Target, a YdhG-like domain-containing protein from Bacteria: MSTASPTIDEYLAKLPDASRMALRELLETIRATVPGMEERASRGVPFFRYRNRRVVGFGATARHLSFYIMEGEVLRTHAAELHGLDVSSTVIRFSSAKPLSRRLIRTLVLARIAEIDRALERSTSRSMSEKR
Starting binder, an antibody Fv with a heavy chain (HC) and a light chain (LC): VH: EVQLQQSGAELVKPGASVKLSCTASGFTITSNDVHWVKQRPEQGLEWIGRINPNFGNKKYDPKFQGKATITADTSSNAAYLQLSSLTSEDTAVYFCARSGNGLHYWGQGTLVTVSS VL: DIVLTQSPASLAVSLGQRATISCRASESVFEAFQDILHWYQQKPGQPPKLLIYRADNLESGIPTRFSGSGSRTDFTLTINPVEADDVATYYCQQSFFSPAAFGGGTKLEIK

In silico complex, binder last:
């Protein structure tokens, strides 16, 4: 029996209560920050797309919860705002007992959106320069 | 040229402490996490821990809790590994490495020999 | 802690042939569409050198005869064809979860 590609809501439904509640709050914060982004849950990874680029994602493992910025430099360029957090190059790890603040989530999502917009502007400018 | 320059070999007595340095040139130490790795003679690699030099947050292998202390000094562009209460089991080469996608820059290693 | 089991512990391969080295993780190292597992080469008296990052990405400056494959718990480093310069010890490492442990190593020799 094949399963349909899971939605983010279906992903959350399979989690233990504390993890599900924490990630639902994260999900709602992301949705409120940039309404109307394309939502995907591919290969067990919930994530969002904007202008055909990956924005952010999230998930749970047996040991922690995660907020992803899979591409770009936002986690590096916003290092000051990440003080005291468990951060790698693409992931912020947290727990249901210590959720990420809504303000931080909003800041990082908007920063990634701006990154995508700038990258697309640069591509357009280069294309116009090459036509000269 | 991007380099991690490690301090020179140490010959120390049991019970003493030693502080090893790892200085970045060609890049700023705060650009990525710095890791420390132990390798005893003819043995494999053991991860000791890491530090984010921007924020000072650290992670250690539990085996090295209390043995190792990792610090960084942005003004000297360096990271440090202090080893305390040295025993013969601490005789090893100690590497620092800069993370990115994997540990892509390594120092040349510092030999610490603990001998009575 | 995540345990990495490398096999074989040593391997002798003829020049020009294929070498295959396995790394098995006790837990999945998959996160954010990436397997957080890396491969290093170490020659005596030298620091380790990164070959492959995140399972299958070739590090800049590394010959294409090195490749990585696998996902989640089962990973493979392939050297094809093996050259004399490849005599070394090879390590896998996961950086998914602290401690960012290394595998036990695989010594490659030429027959």
């Amino acid at each position: 029996m094949s399963t349909a590609s899971p939605t983010i809501d279906e992903y959350l439904a399979k989690l233990p209560d504390a993890s599900r509640m924490a990630l639902r709050e994260l999900l709602e914060t992301i949705r409120a920050t940039v309404p109307g982004m394309e939502e995907r849950a591919s290969r067990g990874v919930p994530f969002f797309r904007y202008r055909n680029r990956r924005v952010v994602g999230f998930g749970a493992t047996a040991r922690h919860l995660s907020f992803y910025i899979m591409e770009g430099e936002v986690l590096r360029t916003h290092a000051a705002e990440l003080h005291g957090l468990d951060v790698s190059s693409t992931v912020i790890r947290f727990s249901s007992a210590k959720p990420l603040s809504r303000r931080l989530i909003r800041t990082l999502v908007l920063a990634r959106i701006a990154e995508i917009d700038r990258a697309l502007e640069r591509s357009t400018s280069r294309s116009m320069s090459e036509k000269r | 040229e991007v380099q991690l320059q490690q301090s020179g070999a140490e010959l120390v007595k049991p019970g003493a402490s030693v502080k090893l340095s790892c200085t970045a040139s060609g890049f700023t130490i705060t650009s990525n996490d710095v890791h420390w790795v132990k390798q005893r003679p003819e043995q494999g690699l053991e991860w000791i821990g890491r530090i984010n030099p921007n924020f000072g947050n650290k992670k250690y292998d539990p085996k090295f809790q209390g043995k190792a202390t990792i610090t960084a000094d942005t003004s000297s562009n360096a990271a440090y590994l202090q080893l305390s209460s040295l025993t013969s089991e601490d005789t090893a080469v100690y590497f620092c490495a800069r993370s990115g996608n994997g540990l892509h820059y390594w120092g040349q290693g510092t030999l610490v020999t603990v001998s009575s | 802690d995540i345990v990495l089991t490398q096999s074989p512990a040593s391997l002798a391969v003829s020049l020009g042939q294929r070498a295959t080295i396995s790394c098995r993780a006790s837990e999945s190292v998959f996160e954010a569409f990436q397997d957080i597992l890396h491969w290093y080469q170490q020659k005596p008296g030298q620091p380790p050198k990164l070959l492959i990052y995140r399972a299958d990405n070739l590090e800049s400056g590394i010959p294409t005869r090195f490749s990585g494959s696998g996902s989640r718990t089962d990973f493979t480093l392939t050297i094809n064809p093996v050259e004399a310069d490849d005599v070394a010890t090879y390590y896998c490492q996961q950086s998914f979860f602290s401690p960012a442990a290394f595998g036990g190593g695989t010594k490659l020799e030429i027959k």

Binder positions are counted sequentially along each chain as shown, not by an antibody numbering scheme. Every structure and every binding outcome below was computed, the outcomes being judged from interfaces in predicted structures; nothing was measured.

The site on the target had two halves. The heavy chain faced a helix carrying Leu75, Arg76, Ala79 and Leu82, plus the loop after it, from His83 to Ser88. In the starting design, HC Phe55 in CDR-H2 packed against target Ala79, Ala80 and His83, while HC Lys59 formed a salt bridge with target Asp86. The light chain faced strands and loops rich in positive charge and aromatic surface. There LC Glu27 paired with target Arg63, and LC Glu31 paired with target Arg93 and hydrogen-bonded to target His64 and Ser66. LC Phe33 sat against target Ser42, Arg43, Val45 and Phe47, and LC Phe96 and Phe97 in CDR-L3 covered target Thr61, His64 and Arg63. Each mutant below was built on the best design so far and compared with it.

The first edit was LC Phe33Trp, in CDR-L1. The predicted outcome was a loss of affinity, and the starting design stayed the best so far. Phe33 had packed against target Ser42, Arg43, Val45 and Phe47. The model could not place Trp33 with confidence, so its contacts are unknown. One inference is that this patch, well filled by phenylalanine, had little room for a larger ring system.

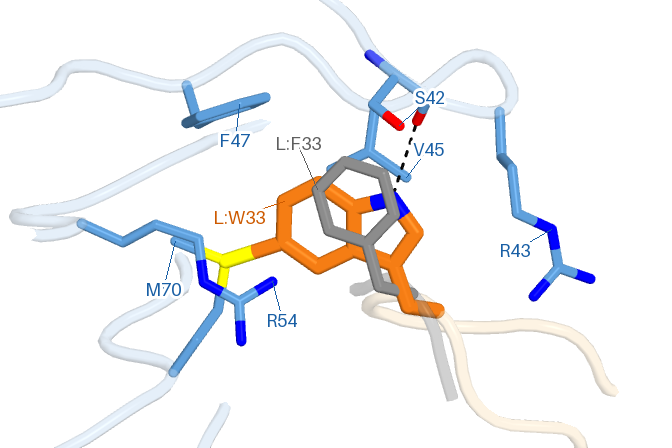
LC Phe33Trp, with the old side chain in gray, the new one in orange and target residues, among them Ser42, Arg43, Val45 and Phe47, in blue. These views use one predicted model apiece and draw its polar contacts as dashes; the description keeps to bonds found in a majority of the models.

Next came HC Asn57Tyr, in CDR-H2. Binding to the target was examined for this mutant, and the computed result was a gain over the best design so far, so the edit was kept. Asn57 had only brushed target Leu85. Tyr57 packed against Leu85 and Asp86 and also hydrogen-bonded to Asp86. Tyrosine probably suited the spot because it offers both an aromatic face and a polar hydroxyl to a loop where a leucine sits beside an acid.

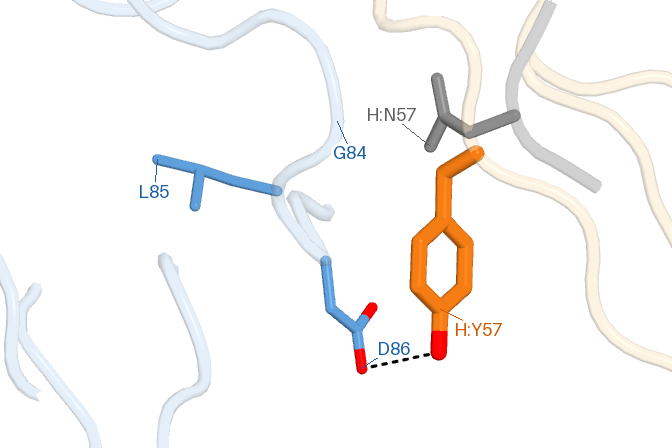
HC Asn57Tyr beside target Gly84, Leu85 and Asp86.

The third mutant joined two edits on different chains, HC Phe55Gln + LC Glu27Trp. Its engagement with the target likely faded, and by a large margin; neither edit was kept. Phe55 had packed on target Ala79, Leu82 and Val87, with a backbone-to-backbone hydrogen bond to Gly84. Glu27 had held its salt bridge with target Arg63. Neither new side chain was placed confidently. The mutant gave up an aromatic group on a greasy patch and a negative charge beside an arginine, and either loss could plausibly hurt, but the pair cannot be untangled.

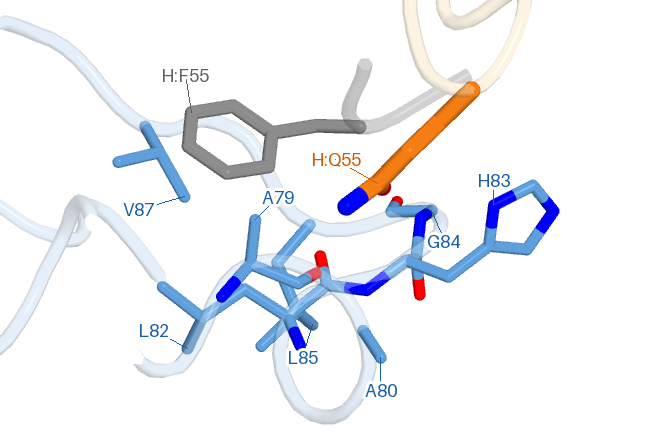
HC Phe55Gln, laid onto the earlier design's pose, near target Ala79, Leu82, Gly84 and Val87.

Then HC Tyr57Arg + LC Phe96Asn were tried together. Carrying them, the binder was predicted to bind worse than the best design so far, which was left unchanged. Arg57 lost the packing and hydrogen bond that Tyr57 had made with target Leu85 and Asp86, and made only glancing contacts nearby. Asn96 gave up Phe96's packing on target Thr61 and His64 but hydrogen-bonded to Arg93 through both its side chain and its backbone. HC Lys59 also regained a salt bridge with target Asp86. The new polar contacts apparently did not make up for the lost packing, though the share of each edit is unknown.

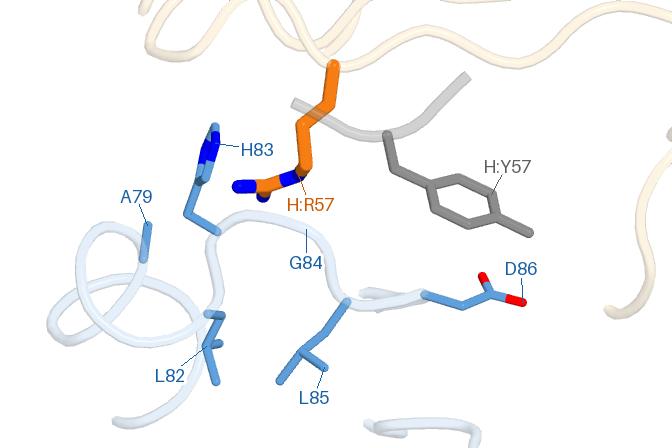
HC Tyr57Arg near target Ala79, Leu82, His83, Leu85 and Asp86.

LC position 96 was tested again, this time alone, with Phe96Leu. The edit likely favored complex formation, and it was carried forward. Leu96 packed on target His64 but no longer on Thr61. Its neighbor LC Phe97, which had rested on Arg63, now reached Thr61 and His64 as well. A backbone hydrogen bond from LC Asp1 to target Arg63 was lost. Perhaps the smaller leucine stayed greasy enough for the site while leaving its neighbor more room.

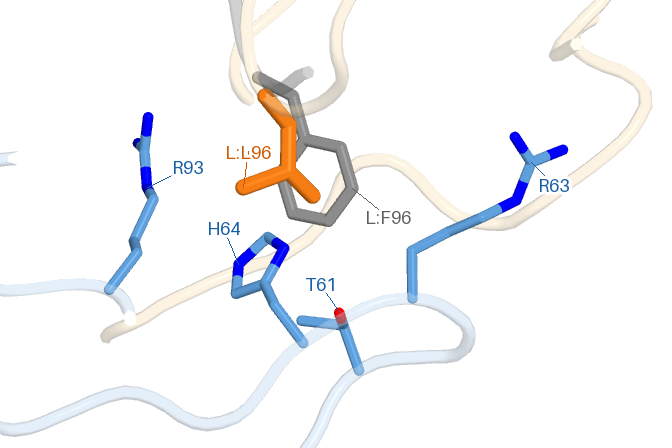
LC Phe96Leu with target Thr61, Arg63, His64 and Arg93.

Back in CDR-H2, the next mutant was HC Phe55Tyr + Gly56Arg. The binding call was improved relative to the best design so far, and both edits were kept. Tyr55 retained the packing on target Ala79, Leu82 and Val87 and the backbone link to Gly84, while its side chain added a hydrogen bond to the backbone of Leu75. Arg56 packed on His83, which Gly56 had only grazed. Tyrosine probably kept the aromatic bulk and added a useful polar group, but the gain belongs to the pair.

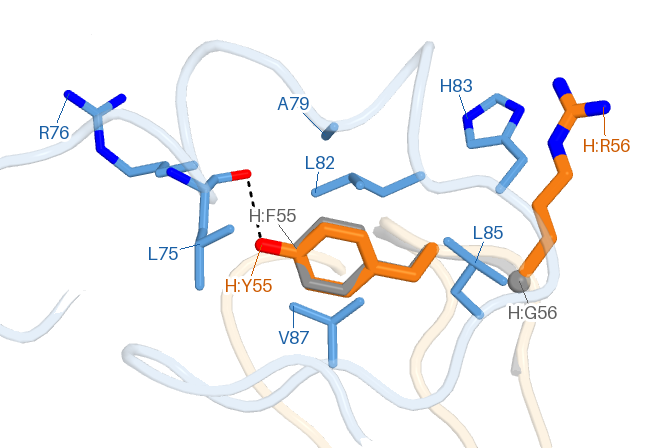
HC Phe55Tyr and Gly56Arg near target Leu75, Ala79, Leu82, His83 and Val87.

LC Phe97Ser followed. The predicted outcome was no real change in affinity, and the edit was not adopted. Phe97 had packed on target Thr61, Arg63 and His64; Ser97 kept only Arg63. Around it, however, LC Leu96 moved onto Thr61, and the backbones of LC Ser95 and Leu96 both hydrogen-bonded to Arg93. These replacements may have offset the lost aromatic contact.

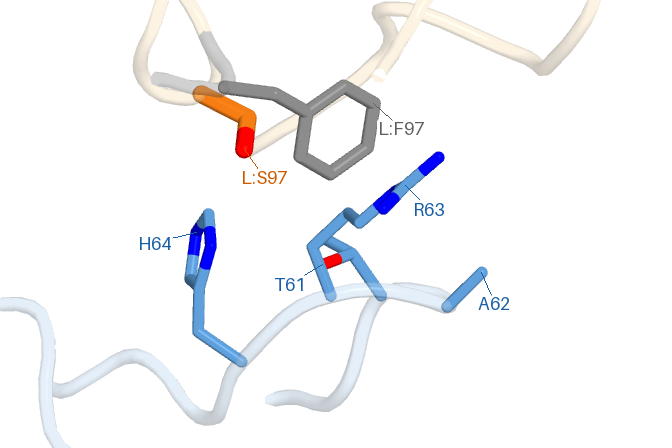
LC Phe97Ser with target Thr61, Ala62, Arg63 and His64.

The same position then received LC Phe97Leu. Binding was examined for this mutant too, and the computed result was a loss relative to the best design so far, which stood. Leu97 still packed on target Arg63 and His64, losing only Thr61, and HC Tyr57 even gained a hydrogen bond to Asp86. Since Ser97 kept fewer contacts of its own yet held level, the contacts do not really explain this result.

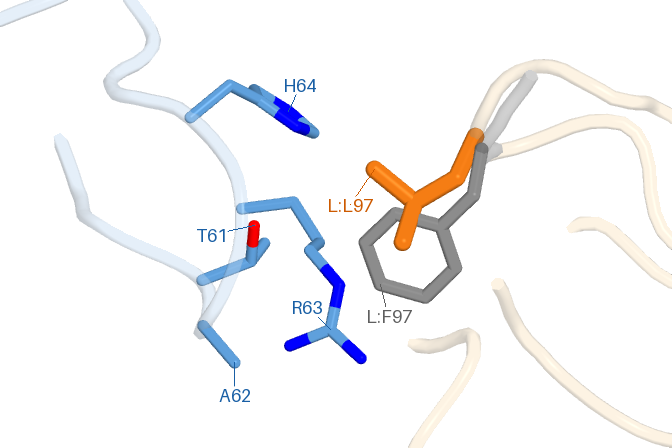
LC Phe97Leu with target Thr61, Ala62, Arg63 and His64.

In CDR-L1, the edit was LC Glu31Tyr. The mutant's engagement with the target likely faded sharply, and Glu31 was retained. Glu31 had hydrogen-bonded to target His64 and Ser66, formed a salt bridge with Arg93, and packed on Ser66, Tyr68 and Val91. Tyr31 kept only the packing on Tyr68 and Val91. The likely reason is charge: a neutral ring cannot replace an acid facing an arginine.

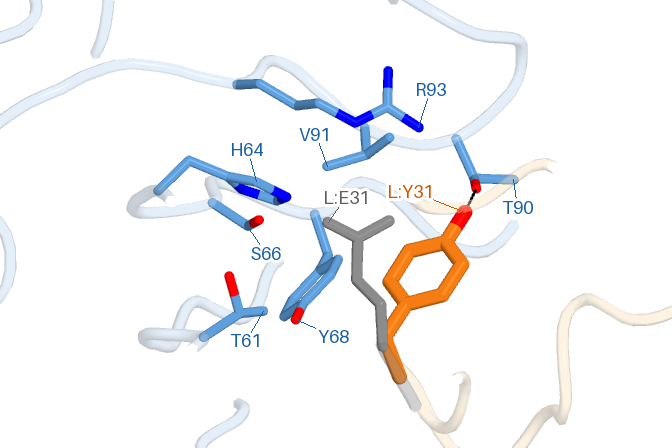
LC Glu31Tyr with target His64, Ser66, Tyr68, Val91 and Arg93.

Two tyrosines in CDR-H2 were changed together in HC Tyr55Phe + Tyr57Ser. The resulting binder was predicted to bind worse than the best design so far, so both tyrosines stayed. Phe55 still packed on the helix and on Val87, now touching Leu75 too, but the side-chain hydrogen bond to Leu75's backbone was gone. Ser57 barely met Leu85, and HC Lys59 recovered its salt bridge with Asp86. Losing a hydroxyl at one position and a ring at the other may both have mattered; this mutant cannot say which did more.

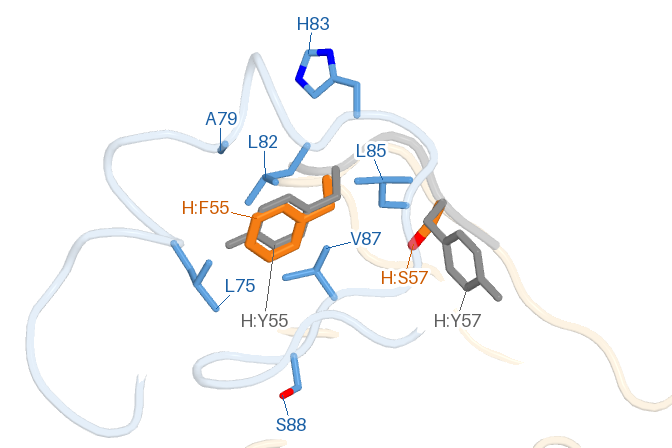
HC Tyr55Phe and Tyr57Ser near target Leu75, Ala79, Leu82, Leu85 and Val87.

HC Tyr57Asn then restored the original residue at position 57, alone. The edit likely left complex formation unaffected, and Tyr57 was kept. Asn57 made only light contact with target Gly84, Leu85 and Asp86, but HC Lys59 again formed its salt bridge with Asp86, which may have compensated. The tyrosine that had helped earlier was no longer clearly needed in this improved setting.

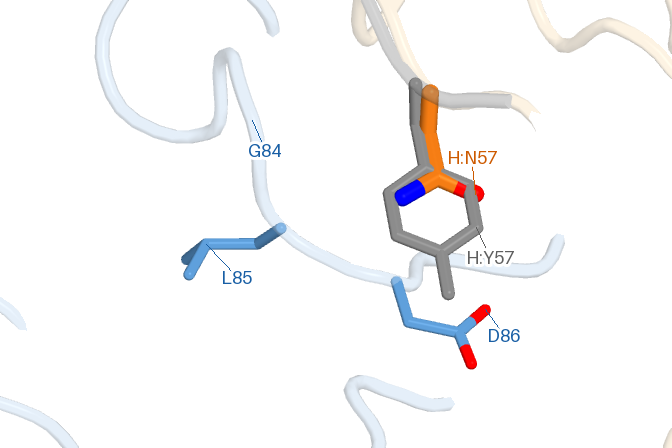
HC Tyr57Asn beside target Gly84, Leu85 and Asp86.

The next mutant paired HC Asn54Leu with LC Pro99Thr. Its binding call was improved relative to the best design so far, and both edits were carried forward. Asn54 had only skimmed target Ala79 and His83, whereas Leu54 packed on Ala79, a sensible match of greasy side chains. LC position 99 had no steady target contact before or after. Elsewhere, HC Tyr55 gained packing on Leu75, while LC Glu31 lost its salt bridge with Arg93 but kept its hydrogen bonds. Leu54 is the easier edit to rationalize, but the two were never separated.

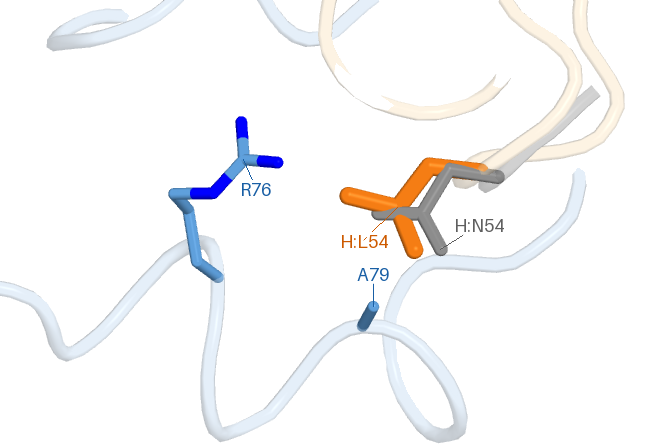
HC Asn54Leu near target Arg76 and Ala79.

HC Thr30Pro + LC Phe97Lys came next. The predicted outcome was a large loss of affinity, and neither edit was kept. Thr30 had lightly touched target Arg76; Pro30 had no steady contact. Lys97 still lay against Arg63 but lost His64. Placing a positive charge beside an arginine is a plausible cost, though the proline may have contributed.

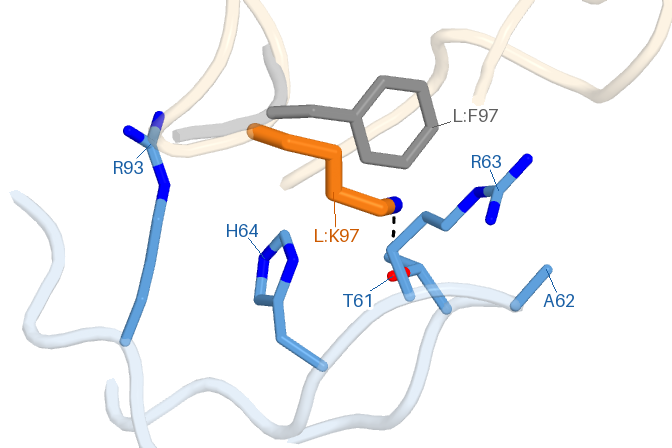
LC Phe97Lys with target Thr61, Arg63, His64 and Arg93.

Last came HC Asn52Leu + Tyr55Leu. Binding was examined once more, and the computed result was a large loss relative to the best design so far. Position 52 only grazed target Val87 in either form. Leu55 kept packing on Ala79, Leu82 and Val87 but lost both the packing on Leu75 and the hydrogen bond to its backbone. The backbone hydrogen bond from HC Ser31 to Arg76 also vanished. Leucine's lack of a ring and a polar group may explain much of this, but Leu52 cannot be excluded.

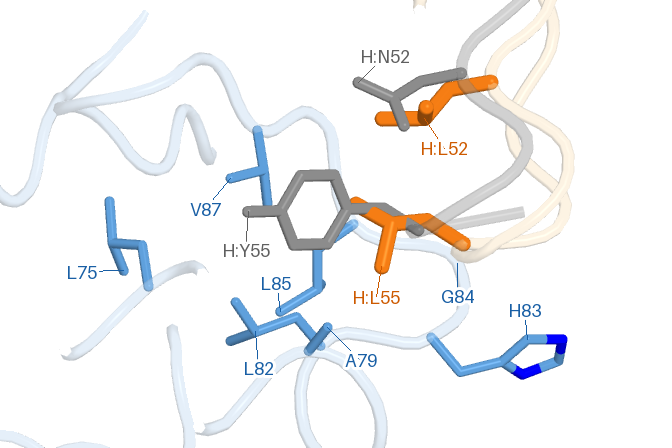
HC Asn52Leu and Tyr55Leu near target Leu75, Ala79, Leu82, Gly84 and Val87.

The overall best was therefore the design carrying HC Asn54Leu, Phe55Tyr, Gly56Arg and Asn57Tyr with LC Phe96Leu and Pro99Thr, predicted to bind far better than the start.

Best design: VH: EVQLQQSGAELVKPGASVKLSCTASGFTITSNDVHWVKQRPEQGLEWIGRINPLYRYKKYDPKFQGKATITADTSSNAAYLQLSSLTSEDTAVYFCARSGNGLHYWGQGTLVTVSS VL: DIVLTQSPASLAVSLGQRATISCRASESVFEAFQDILHWYQQKPGQPPKLLIYRADNLESGIPTRFSGSGSRTDFTLTINPVEADDVATYYCQQSLFSTAAFGGGTKLEIK

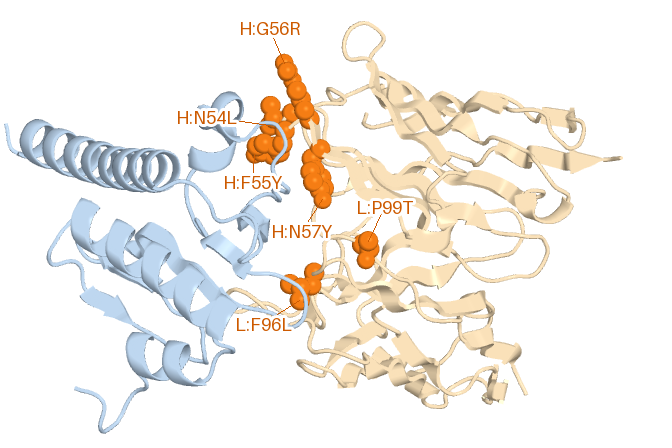
The whole final complex, with the target in pale blue, the binder in pale orange and the side chains that differ from the start as orange spheres.

What did this target want from a binder? On the helix side, the predictions favored an aromatic residue at HC 55, preferably tyrosine, which can pack on Ala79, Leu82 and Val87 and also hydrogen-bond to Leu75's backbone. Glutamine and leucine there both came with large predicted losses, although every test of this position included a second edit. Leucine at HC 54 and arginine at HC 56 looked favorable, again only in company. Tyrosine at HC 57 helped at first, yet asparagine later did as well, so that preference is weak.

On the light-chain side, the clearest lesson was to keep the acid at LC 31, near His64, Ser66 and Arg93. The acid at LC 27, facing Arg63, also looked worth keeping, on less certain evidence. Phenylalanine was favored over tryptophan at LC 33, and leucine over phenylalanine at LC 96. LC 97 tolerated serine but not leucine, so no simple size rule holds there. Adding positive charge near Arg63 and Arg93 is best avoided, a caution that rests on chemistry and one paired mutant.